Engineer: The target is the flagellar protein FliT from Silvimonas: MVAPDMQAVYGEMEACCARMLLSAQSRDWDDFLQTAGRFNEISNTLGDIDWQGMQQDQRETLAMLMRTAQAQIDAIVPLAMARRQELMGSIRSLQTGDKMRRMYGS

The starting binder is a nanobody, numbered sequentially along its chain: QVQLVQSGGGLVQAGGSLRLSCAASVRIEGFIFLGWYRQAPGKQRELVADIIFGFLVLYADSGKGRFTISRDNAKNTVYLQMNRLKPEDTAVYYCHAIYNDDDDSDAWGQGTQVTVSS

This is the structural model for those sequences.
Amino acid sequence: MVAPDMQAVYGEMEACCARMLLSAQSRDWDDFLQTAGRFNEISNTLGDIDWQGMQQDQRETLAMLMRTAQAQIDAIVPLAMARRQELMGSIRSLQTGDKMRRMYGS
Amino acid sequence: QVQLVQSGGGLVQAGGSLRLSCAASVRIEGFIFLGWYRQAPGKQRELVADIIFGFLVLYADSGKGRFTISRDNAKNTVYLQMNRLKPEDTAVYYCHAIYNDDDDSDAWGQGTQVTVSS
């Protein structure tokens, strides 16, 4: 069993966030879901971070990757919420068949 | 069909706390959206808190800093911890999930009344 390089693992997670942001901006939700699944798989292999057990340069690098990924996630959130509204409209239309209710969605 | 069964809620004085629970009939790890909405009389249903793609957490401004969403995957349950409650938090609270299947589907909990007296 090989212990993962924490910088490489968090680098892959940041790359997933970057790809998810691009997918959301281009409305490629299939690619978004696949990439989110990969992100979750990687994140599930991580335990709690032992910040005190790290060297200072390791802590600084990891914090930078996390900050970068967080900024990408912050940009993803409003796009994901808009997608939620699209899905709610589509689901409600299929369930009710009422086109007028979609027009009143605010 | 996914079923969401809510519990918790009730009457509490302003400044008090409540925890709402919502148990799913299936595993919740794969839900695309899993969260809480509320609807006060005469108002539109509004988002309160959401767990997005199993890892992102979003709070509406109305409850930010006072409300905490969490989940227990072993119990297939999502929670809303509401602290420092105000009369304007009075509403019916609903849990909601969107899950990925052949046609993307959703489920709503039955609703629970939260009443905050001044």
């Amino acid at each position: 069993m090989v212990a993962p390089d924490m910088q490489a693992v968090y680098g892959e997670m940041e790359a997933c966030c970057a790809r998810m942001l691009l997918s959301a901006q281009s409305r490629d939700w299939d690619d978004f879901l696949q990439t989110a699944g990969r992100f979750n798989e990687i994140s599930n292999t991580l335990g709690d971070i032992d910040w005190q057990g790290m060297q200072q340069d390791q802590r600084e690098t990891l914090a930078m990757l996390m900050r970068t990924a967080q900024a990408q996630i912050d940009a993803i959130v409003p796009l994901a919420m808009a997608r939620r509204q699209e899905l709610m409209g589509s689901i409600r239309s299929l369930q009710t068949g009422d086109k007028m209710r979609r027009m009143y969605g605010s | 069909q996914v079923q969401l069964v809510q519990s918790g809620g009730g009457l509490v004085q302003a400044g008090g706390s409540l925890r709402l629970s919502c148990a799913a009939s299936v595993r919740i790890e794969g839900f695309i959206f899993l969260g809480w909405y509320r609807q006060a009389p005469g108002k539109q249903r509004e988002l309160v808190a959401d767990i997005i793609f199993g890892f992102l957490v979003l709070y509406a401004d109305s409850g930010k800093g006072r409300f905490t969403i969490s989940r227990d995957n072993a119990k297939n349950t999502v929670y809303l911890q509401m602290n420092r409650l105000k009369p304007e938090d009075t509403a019916v609270y609903y849990c909601h999930a969107i899950y990925n299947d052949d046609d993307d589907s959703d489920a709503w909990g039955q609703g629970t009344q939260v009443t905050v007296s001044s």

Analyst: All structures and binding effects here come from prediction, not measurement.

Engineer: The first variant is F55R. The binder's Phe55, in CDR2, rests against the target's Met20 and Phe39. What happens?

Analyst: It is expected to be a much weaker binder than the starting design. No reliable bound arrangement emerges, so the new contacts are unknown. A charged guanidinium group probably suits this nonpolar patch poorly.

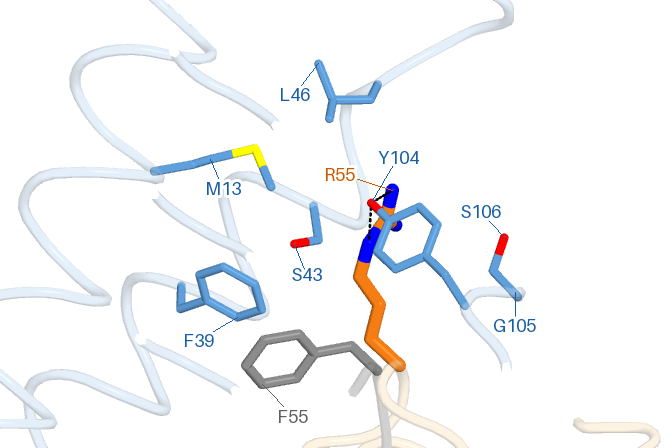
F55R with target Met13, Phe39, Ser43 and Leu46, showing the old side chain in gray, the new one in orange and target residues in blue. Each close-up shows one of several predicted models, with close polar atoms joined by dashes; the text counts only contacts that most of the models share.

Engineer: What about D50W+D104Q? Asp50 in CDR2 forms a salt bridge with the target's Arg84, while Asp104 in CDR3 grazes the target's Ile91.

Analyst: We expect a weaker binder, and its placement on FliT is uncertain. Tryptophan cannot supply the negative charge that pairs with Arg84, a plausible cost, though either mutation could be responsible.

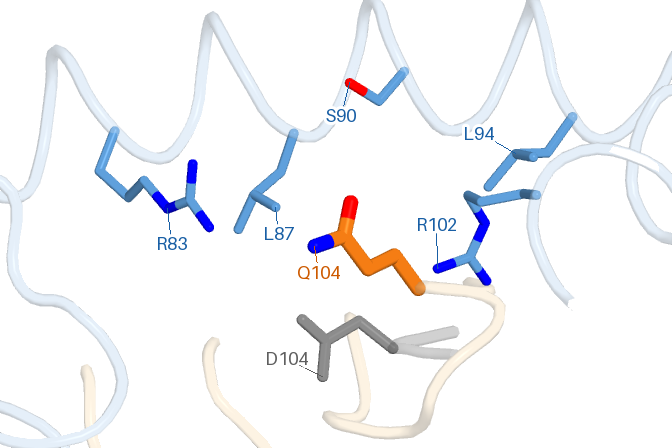
D104Q with target Arg83, Leu87, Ser90 and Leu94.

Engineer: Leu56 in CDR2 only brushes the target's Ile73 and Val77. How does L56F fare?

Analyst: This variant is expected to bind more weakly than the starting design. Phe56 lies against Ile73 and Ile76, and the binder's Asn100 reaches the target's Leu33. Those gains don't explain the result, though the ring may fit awkwardly, since it no longer meets Val77.

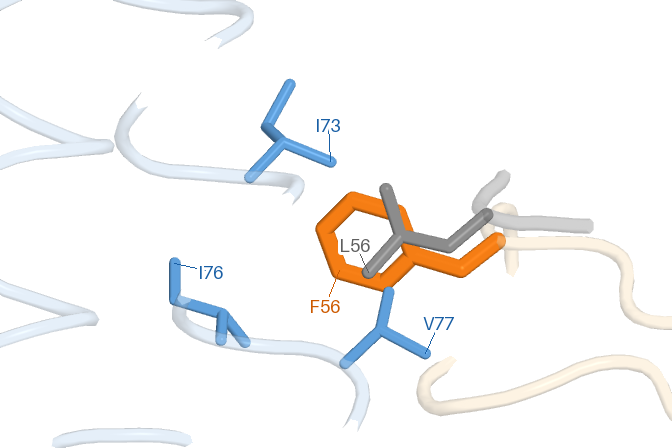
L56F with target Ile73, Ile76 and Val77.

Engineer: And L56I, replacing the same lightly touching leucine?

Analyst: That is expected to be a stronger binder, and it becomes the running best. Ile56 settles firmly against both Ile73 and Val77 on the target. Isoleucine is the same size as leucine but branches nearer the backbone, so shape probably matters more than bulk on this helical surface.

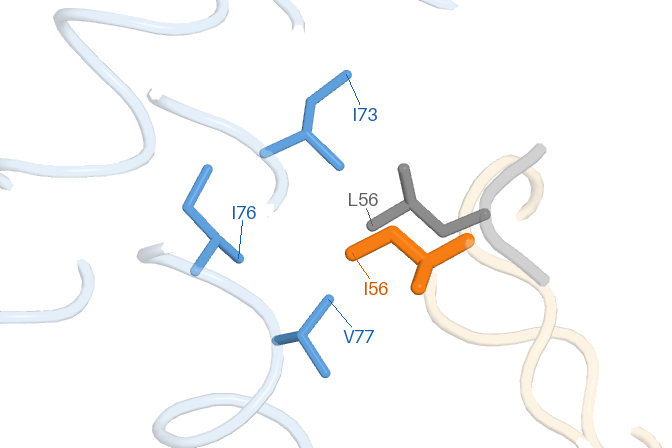
L56I with target Ile73, Ile76 and Val77.

Engineer: With Ile56 in place, consider I32H+D104E. Ile32 in CDR1 contacts the target's Leu33, and Asp104 now leans on the target's Leu87.

Analyst: The expectation is a weaker binder than the running best. His32 still meets Leu33, but Glu104 makes no lasting contact with FliT. Losing Leu87 may hurt, as may putting a polar ring beside a leucine; the two effects can't be separated.

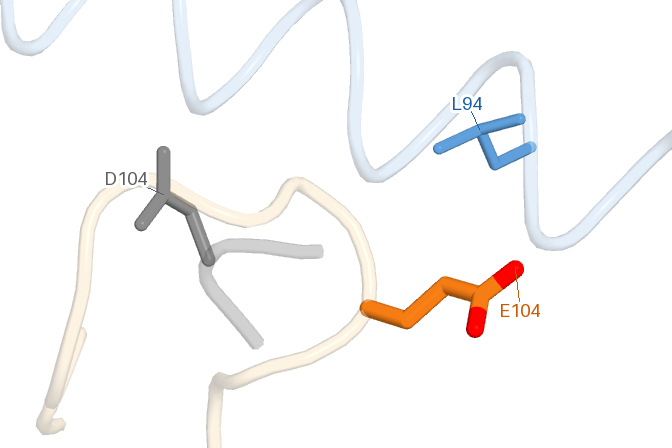
D104E with target Leu94, the old binder overlaid on the new pose.

Engineer: Next is F33W+L58I. Phe33 in CDR1 lies along the target's Arg84, and Leu58 in CDR2 covers the target's Val77 and Met81.

Analyst: A much weaker binder is expected. Trp33 spreads across Arg83, Arg84 and Leu87, but Ile58 only skims Val77, and the binder's Ile98 loses the target's Leu87 and Met88. The larger ring may crowd out Ile98, while isoleucine may lack the reach needed at 58.

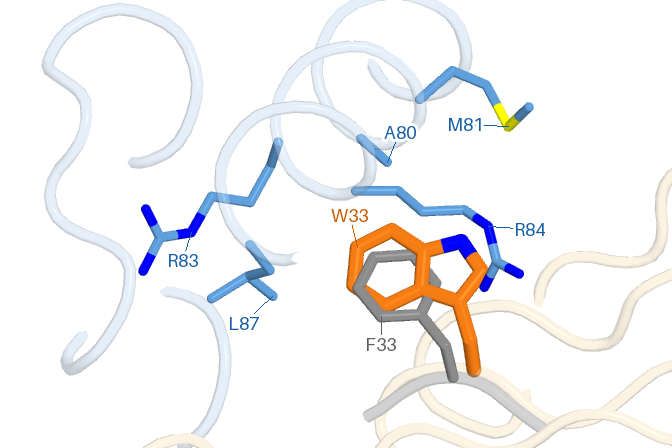
F33W with target Ala80, Met81, Arg83, Arg84 and Leu87.

Engineer: Ile98 in CDR3 nestles among the target's Leu87, Met88 and Ile91. What does I98S do?

Analyst: On its own, it is expected to make a much weaker binder. Ser98 retains just a faint contact with Leu87, and a new contact between the binder's Leu47 and the target's Arg84 doesn't compensate. Serine is probably too small and polar to cover this hydrophobic cluster.

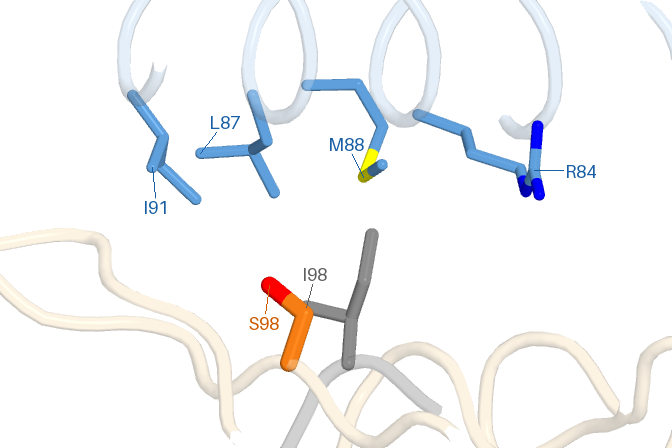
I98S with target Arg84, Leu87, Met88 and Ile91.

Engineer: How about D50W+I98M, replacing both the aspartate paired with the target's Arg84 and the isoleucine in that cluster?

Analyst: The pair is expected to give a weaker binder. Trp50 lies against Met81 and Arg84, without a salt bridge. Met98 touches Arg84, Leu87 and Met88 but misses Ile91. The binder's Asn100 gains a hydrogen bond to the target's Arg83, while its His96 loses Met88. The added packing apparently can't repay these losses.

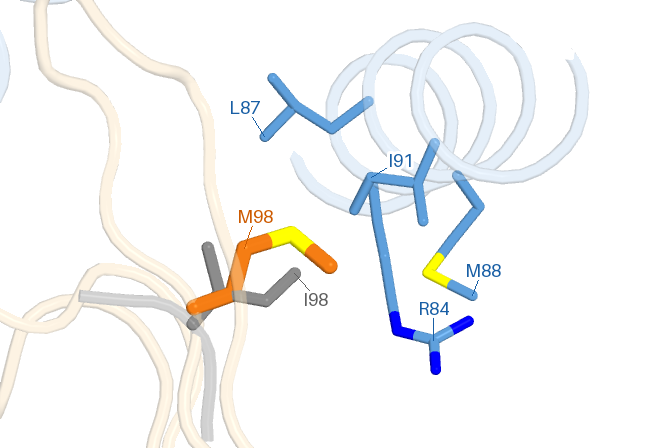
I98M with target Arg84, Leu87, Met88 and Ile91.

Engineer: In CDR2, Ile52 grazes the target's Ala80, and Phe55 contacts its Met20, Phe39 and Ile73. What comes of I52S+F55I?

Analyst: Compared with the running best, it is expected to be a weaker binder. Ser52 only brushes Ala80 and Arg84, and Ile55 meets Met20, Ala36 and Phe39 but not Ile73. The binder's Phe33 gains Arg83 and its Ile56 gains Ile76, while its Phe53 loses Ala80. Thinner nonpolar coverage around Ala80 could be the cost, but neither mutation is isolated.

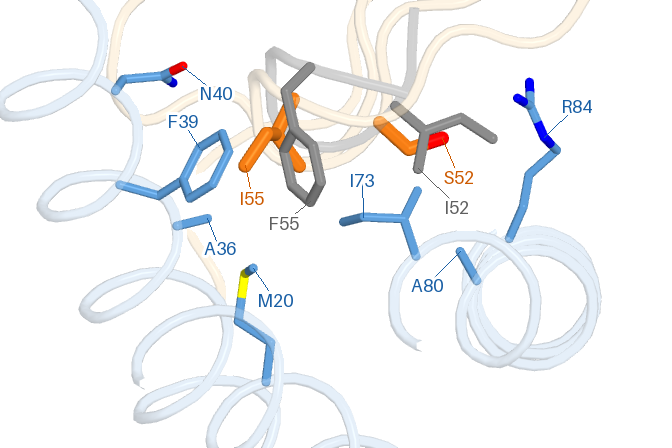
I52S+F55I with target Met20, Ala36, Phe39, Ile73 and Ala80.

Engineer: F53M+F55W changes Phe55 again, along with Phe53 in the same loop. Phe53 contacts the target's Trp29, Phe32, Leu33 and Ala80, and its backbone hydrogen-bonds to the target's Asn40.

Analyst: This one is expected to be a weaker binder, and it sits differently on FliT. Met53 touches just Leu33 and Ala36. Trp55 keeps the old partners, adds Ala36 and Asn40, and hydrogen-bonds to the Ala36 backbone. Elsewhere, the binder's His96 forms a backbone hydrogen bond with Arg84, and its Trp108 picks up Met88 as Ile98 loses it. Accommodating the bulky indole may disturb the overall fit, though Met53 could also contribute.

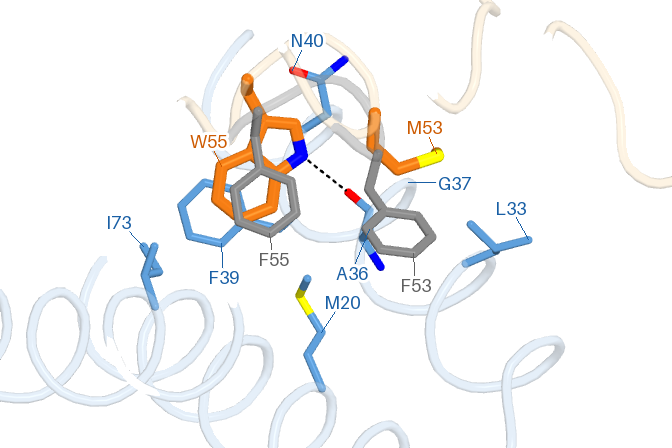
F53M+F55W with target Met20, Leu33, Ala36, Phe39, Asn40 and Ile73.

Engineer: Then D50R+I98L? Again, Asp50 pairs with the target's Arg84, and Ile98 contacts its Leu87, Met88 and Ile91.

Analyst: We expect a much weaker binder, with no dependable docking position. Arginine at 50 would put a positive charge opposite Arg84, so repulsion is a likely cause. That leaves the effect of leucine at 98 unresolved.

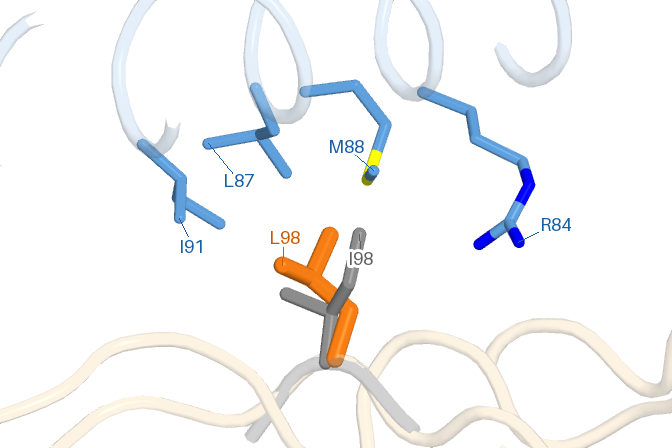
I98L with target Arg84, Leu87, Met88 and Ile91, the variant overlaid on the earlier design's pose.

Engineer: Consider G54A+D106L. Gly54 in CDR2 lightly touches the target's Asn40. Asp106 in CDR3 rests on the target's Ile91 and hydrogen-bonds to its Gln95.

Analyst: It is expected to bind more weakly. Ala54 still only grazes Asn40, Leu106 keeps Ile91 but cannot bond to Gln95, and the binder's Ile98 loses Met88. Alanine may restrict a turn that suits glycine, or position 106 may prefer a polar group.

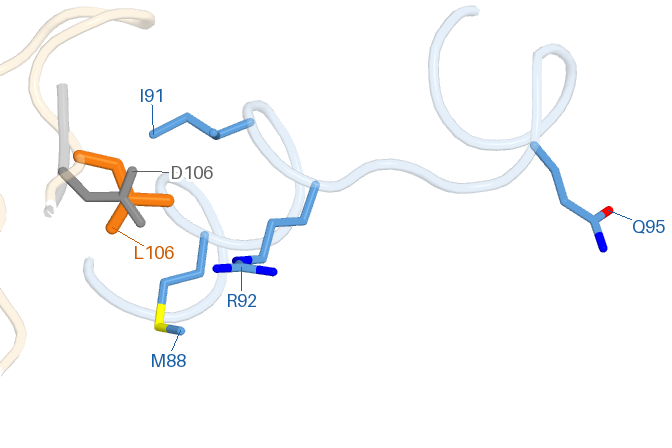
D106L with target Met88, Ile91, Arg92 and Gln95.

Engineer: What about L58H+D106N? Leu58 covers the target's Val77 and Met81, and Asp106 has those Ile91 and Gln95 contacts.

Analyst: Its expected binding is about the same, so the running best stays. His58 keeps both partners, while Asn106 keeps only Ile91. The binder's Ile98 loses Met88, but its Asp101 gains a salt bridge to Arg83, its Leu47 meets Arg84 and its Phe55 meets Asn40. Gains and losses may cancel, and the Gln95 bond looks dispensable.

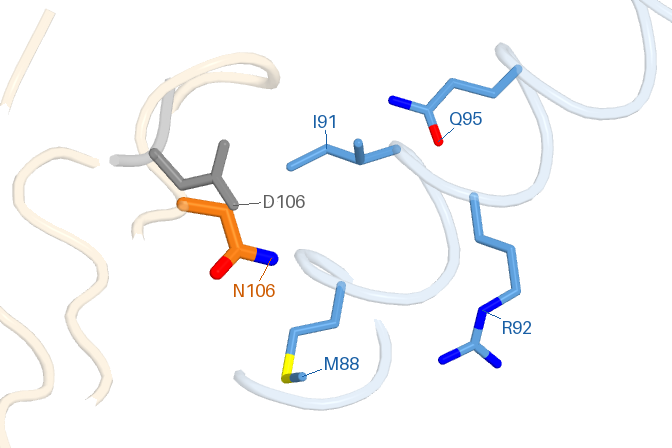
D106N with target Met88, Ile91, Arg92 and Gln95.

Engineer: Now F53G+D106E. Phe53 contacts the target's Trp29, Phe32, Leu33 and Ala80, with a backbone bond to Asn40. Asp106 still meets Ile91 and Gln95.

Analyst: A stronger binder is expected, and both mutations join Ile56 in the running best. Gly53 keeps the Asn40 bond, and Glu106 retains Ile91 without Gln95. The binder's Ile32 now reaches the target's Trp29, its Ile52 reaches Phe32, and its Phe33 reaches Arg83. Removing the ring may let these neighbors settle closer, though Glu106 could share the credit.

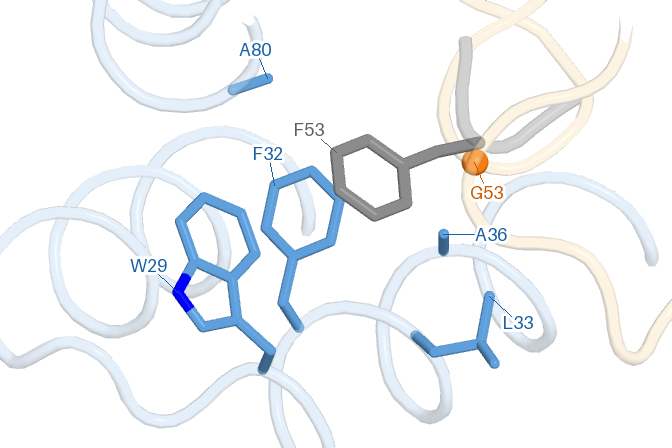
F53G with target Trp29, Phe32, Leu33, Ala36 and Ala80.

Engineer: In that design, Phe55 touches the target's Met20, Ala36, Phe39, Asn40 and Ile73. How does F55V compare?

Analyst: It is expected to be about as strong a binder, and Phe55 stays. Val55 holds Met20, Ala36 and Phe39, and the backbone bond to Asn40 passes from the binder's Gly53 to Gly54. With glycine at 53, at least, a small hydrophobic side chain seems sufficient here.

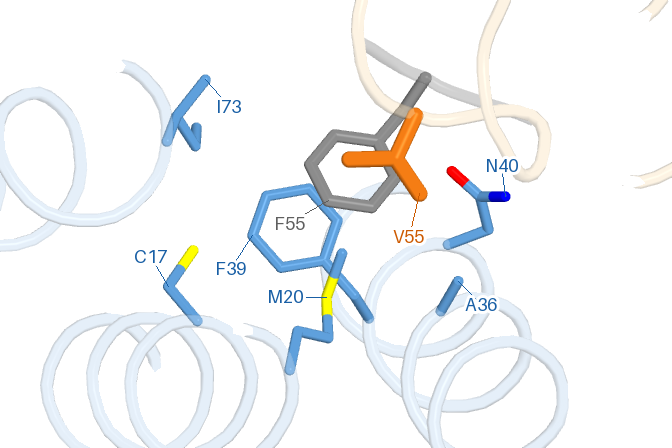
F55V with target Cys17, Met20, Ala36, Phe39, Asn40 and Ile73.

Engineer: What of I32E+D101G? Ile32 now lies against the target's Trp29, while Asp101 in CDR3 has no persistent contact with FliT.

Analyst: This variant is expected to be a stronger binder and becomes the running best. Glu32 rests on the target's Leu33 and forms a salt bridge with Arg83, although the binder's Ile52 loses Phe32. Gly101 still makes no lasting contact. Glutamate can plausibly pack with its stem while its tip reaches the arginine, but Gly101 might also help by changing the loop's flexibility or charge.

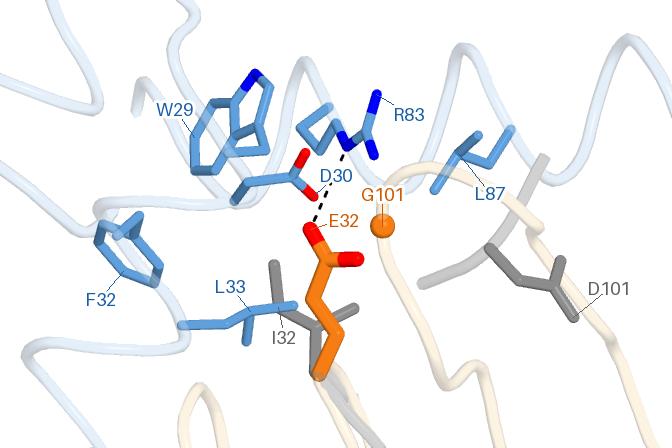
I32E+D101G with target Trp29, Phe32, Leu33 and Arg83.

Engineer: And D50G+H96Y? Asp50 still pairs with the target's Arg84, and His96 in CDR3 sits against its Met88.

Analyst: The expectation is a much weaker binder, with no trustworthy placement on the target. Glycine cannot make the salt bridge, and tyrosine may be too large beside Met88. Either could account for the drop.

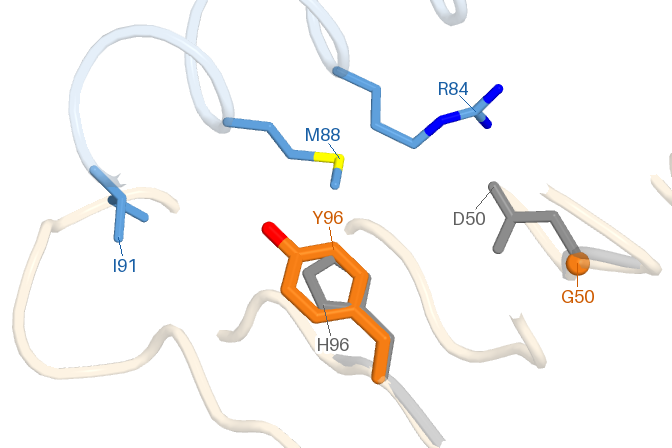
D50G+H96Y with target Arg84, Met88 and Ile91, the variant overlaid on the earlier design's pose.

Engineer: Which design is best overall?

Analyst: The one carrying I32E+F53G+L56I+D101G+D106E. It is expected to be a much stronger binder than the starting design, and its interface is predicted with confidence. Its sequence is: QVQLVQSGGGLVQAGGSLRLSCAASVRIEGFEFLGWYRQAPGKQRELVADIIGGFIVLYADSGKGRFTISRDNAKNTVYLQMNRLKPEDTAVYYCHAIYNGDDDSEAWGQGTQVTVSS

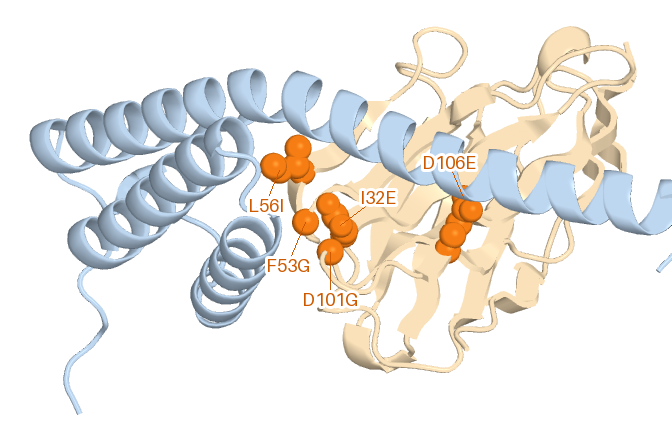
The whole final complex, with the target pale blue, the binder pale orange and side chains that differ from the start as orange spheres.

Engineer: So what does FliT want from a binder?

Analyst: The predictions favor nonpolar coverage of its helices, with acidic partners for its arginines. In the best design, the binder's Asp50 and framework Tyr37 engage the target's Arg84, while Glu32 and Asp104 pair with Arg83, and Phe33 lies along both arginines. Every variant replacing Asp50 is expected to bind more weakly, although each carries a second mutation.

In CDR2, the predictions favor phenylalanine or valine at 55, facing the target's Met20 and Phe39, and isoleucine at 56, beside Ile73. Position 58 should reach Val77 and Met81, as leucine and histidine do. Glycine at 53 and glutamate at 106 are favored as a pair, keeping the backbone bond to Asn40 and the contact with Ile91. The binder's Ile98, His96 and Trp108 cover the target's Leu87 and Met88.

The predictions argue against arginine at 55, serine at 98, phenylalanine at 56 and giving up the acid at 50. They also caution against bulk for its own sake, since larger rings repeatedly add contacts in variants expected to be weaker binders.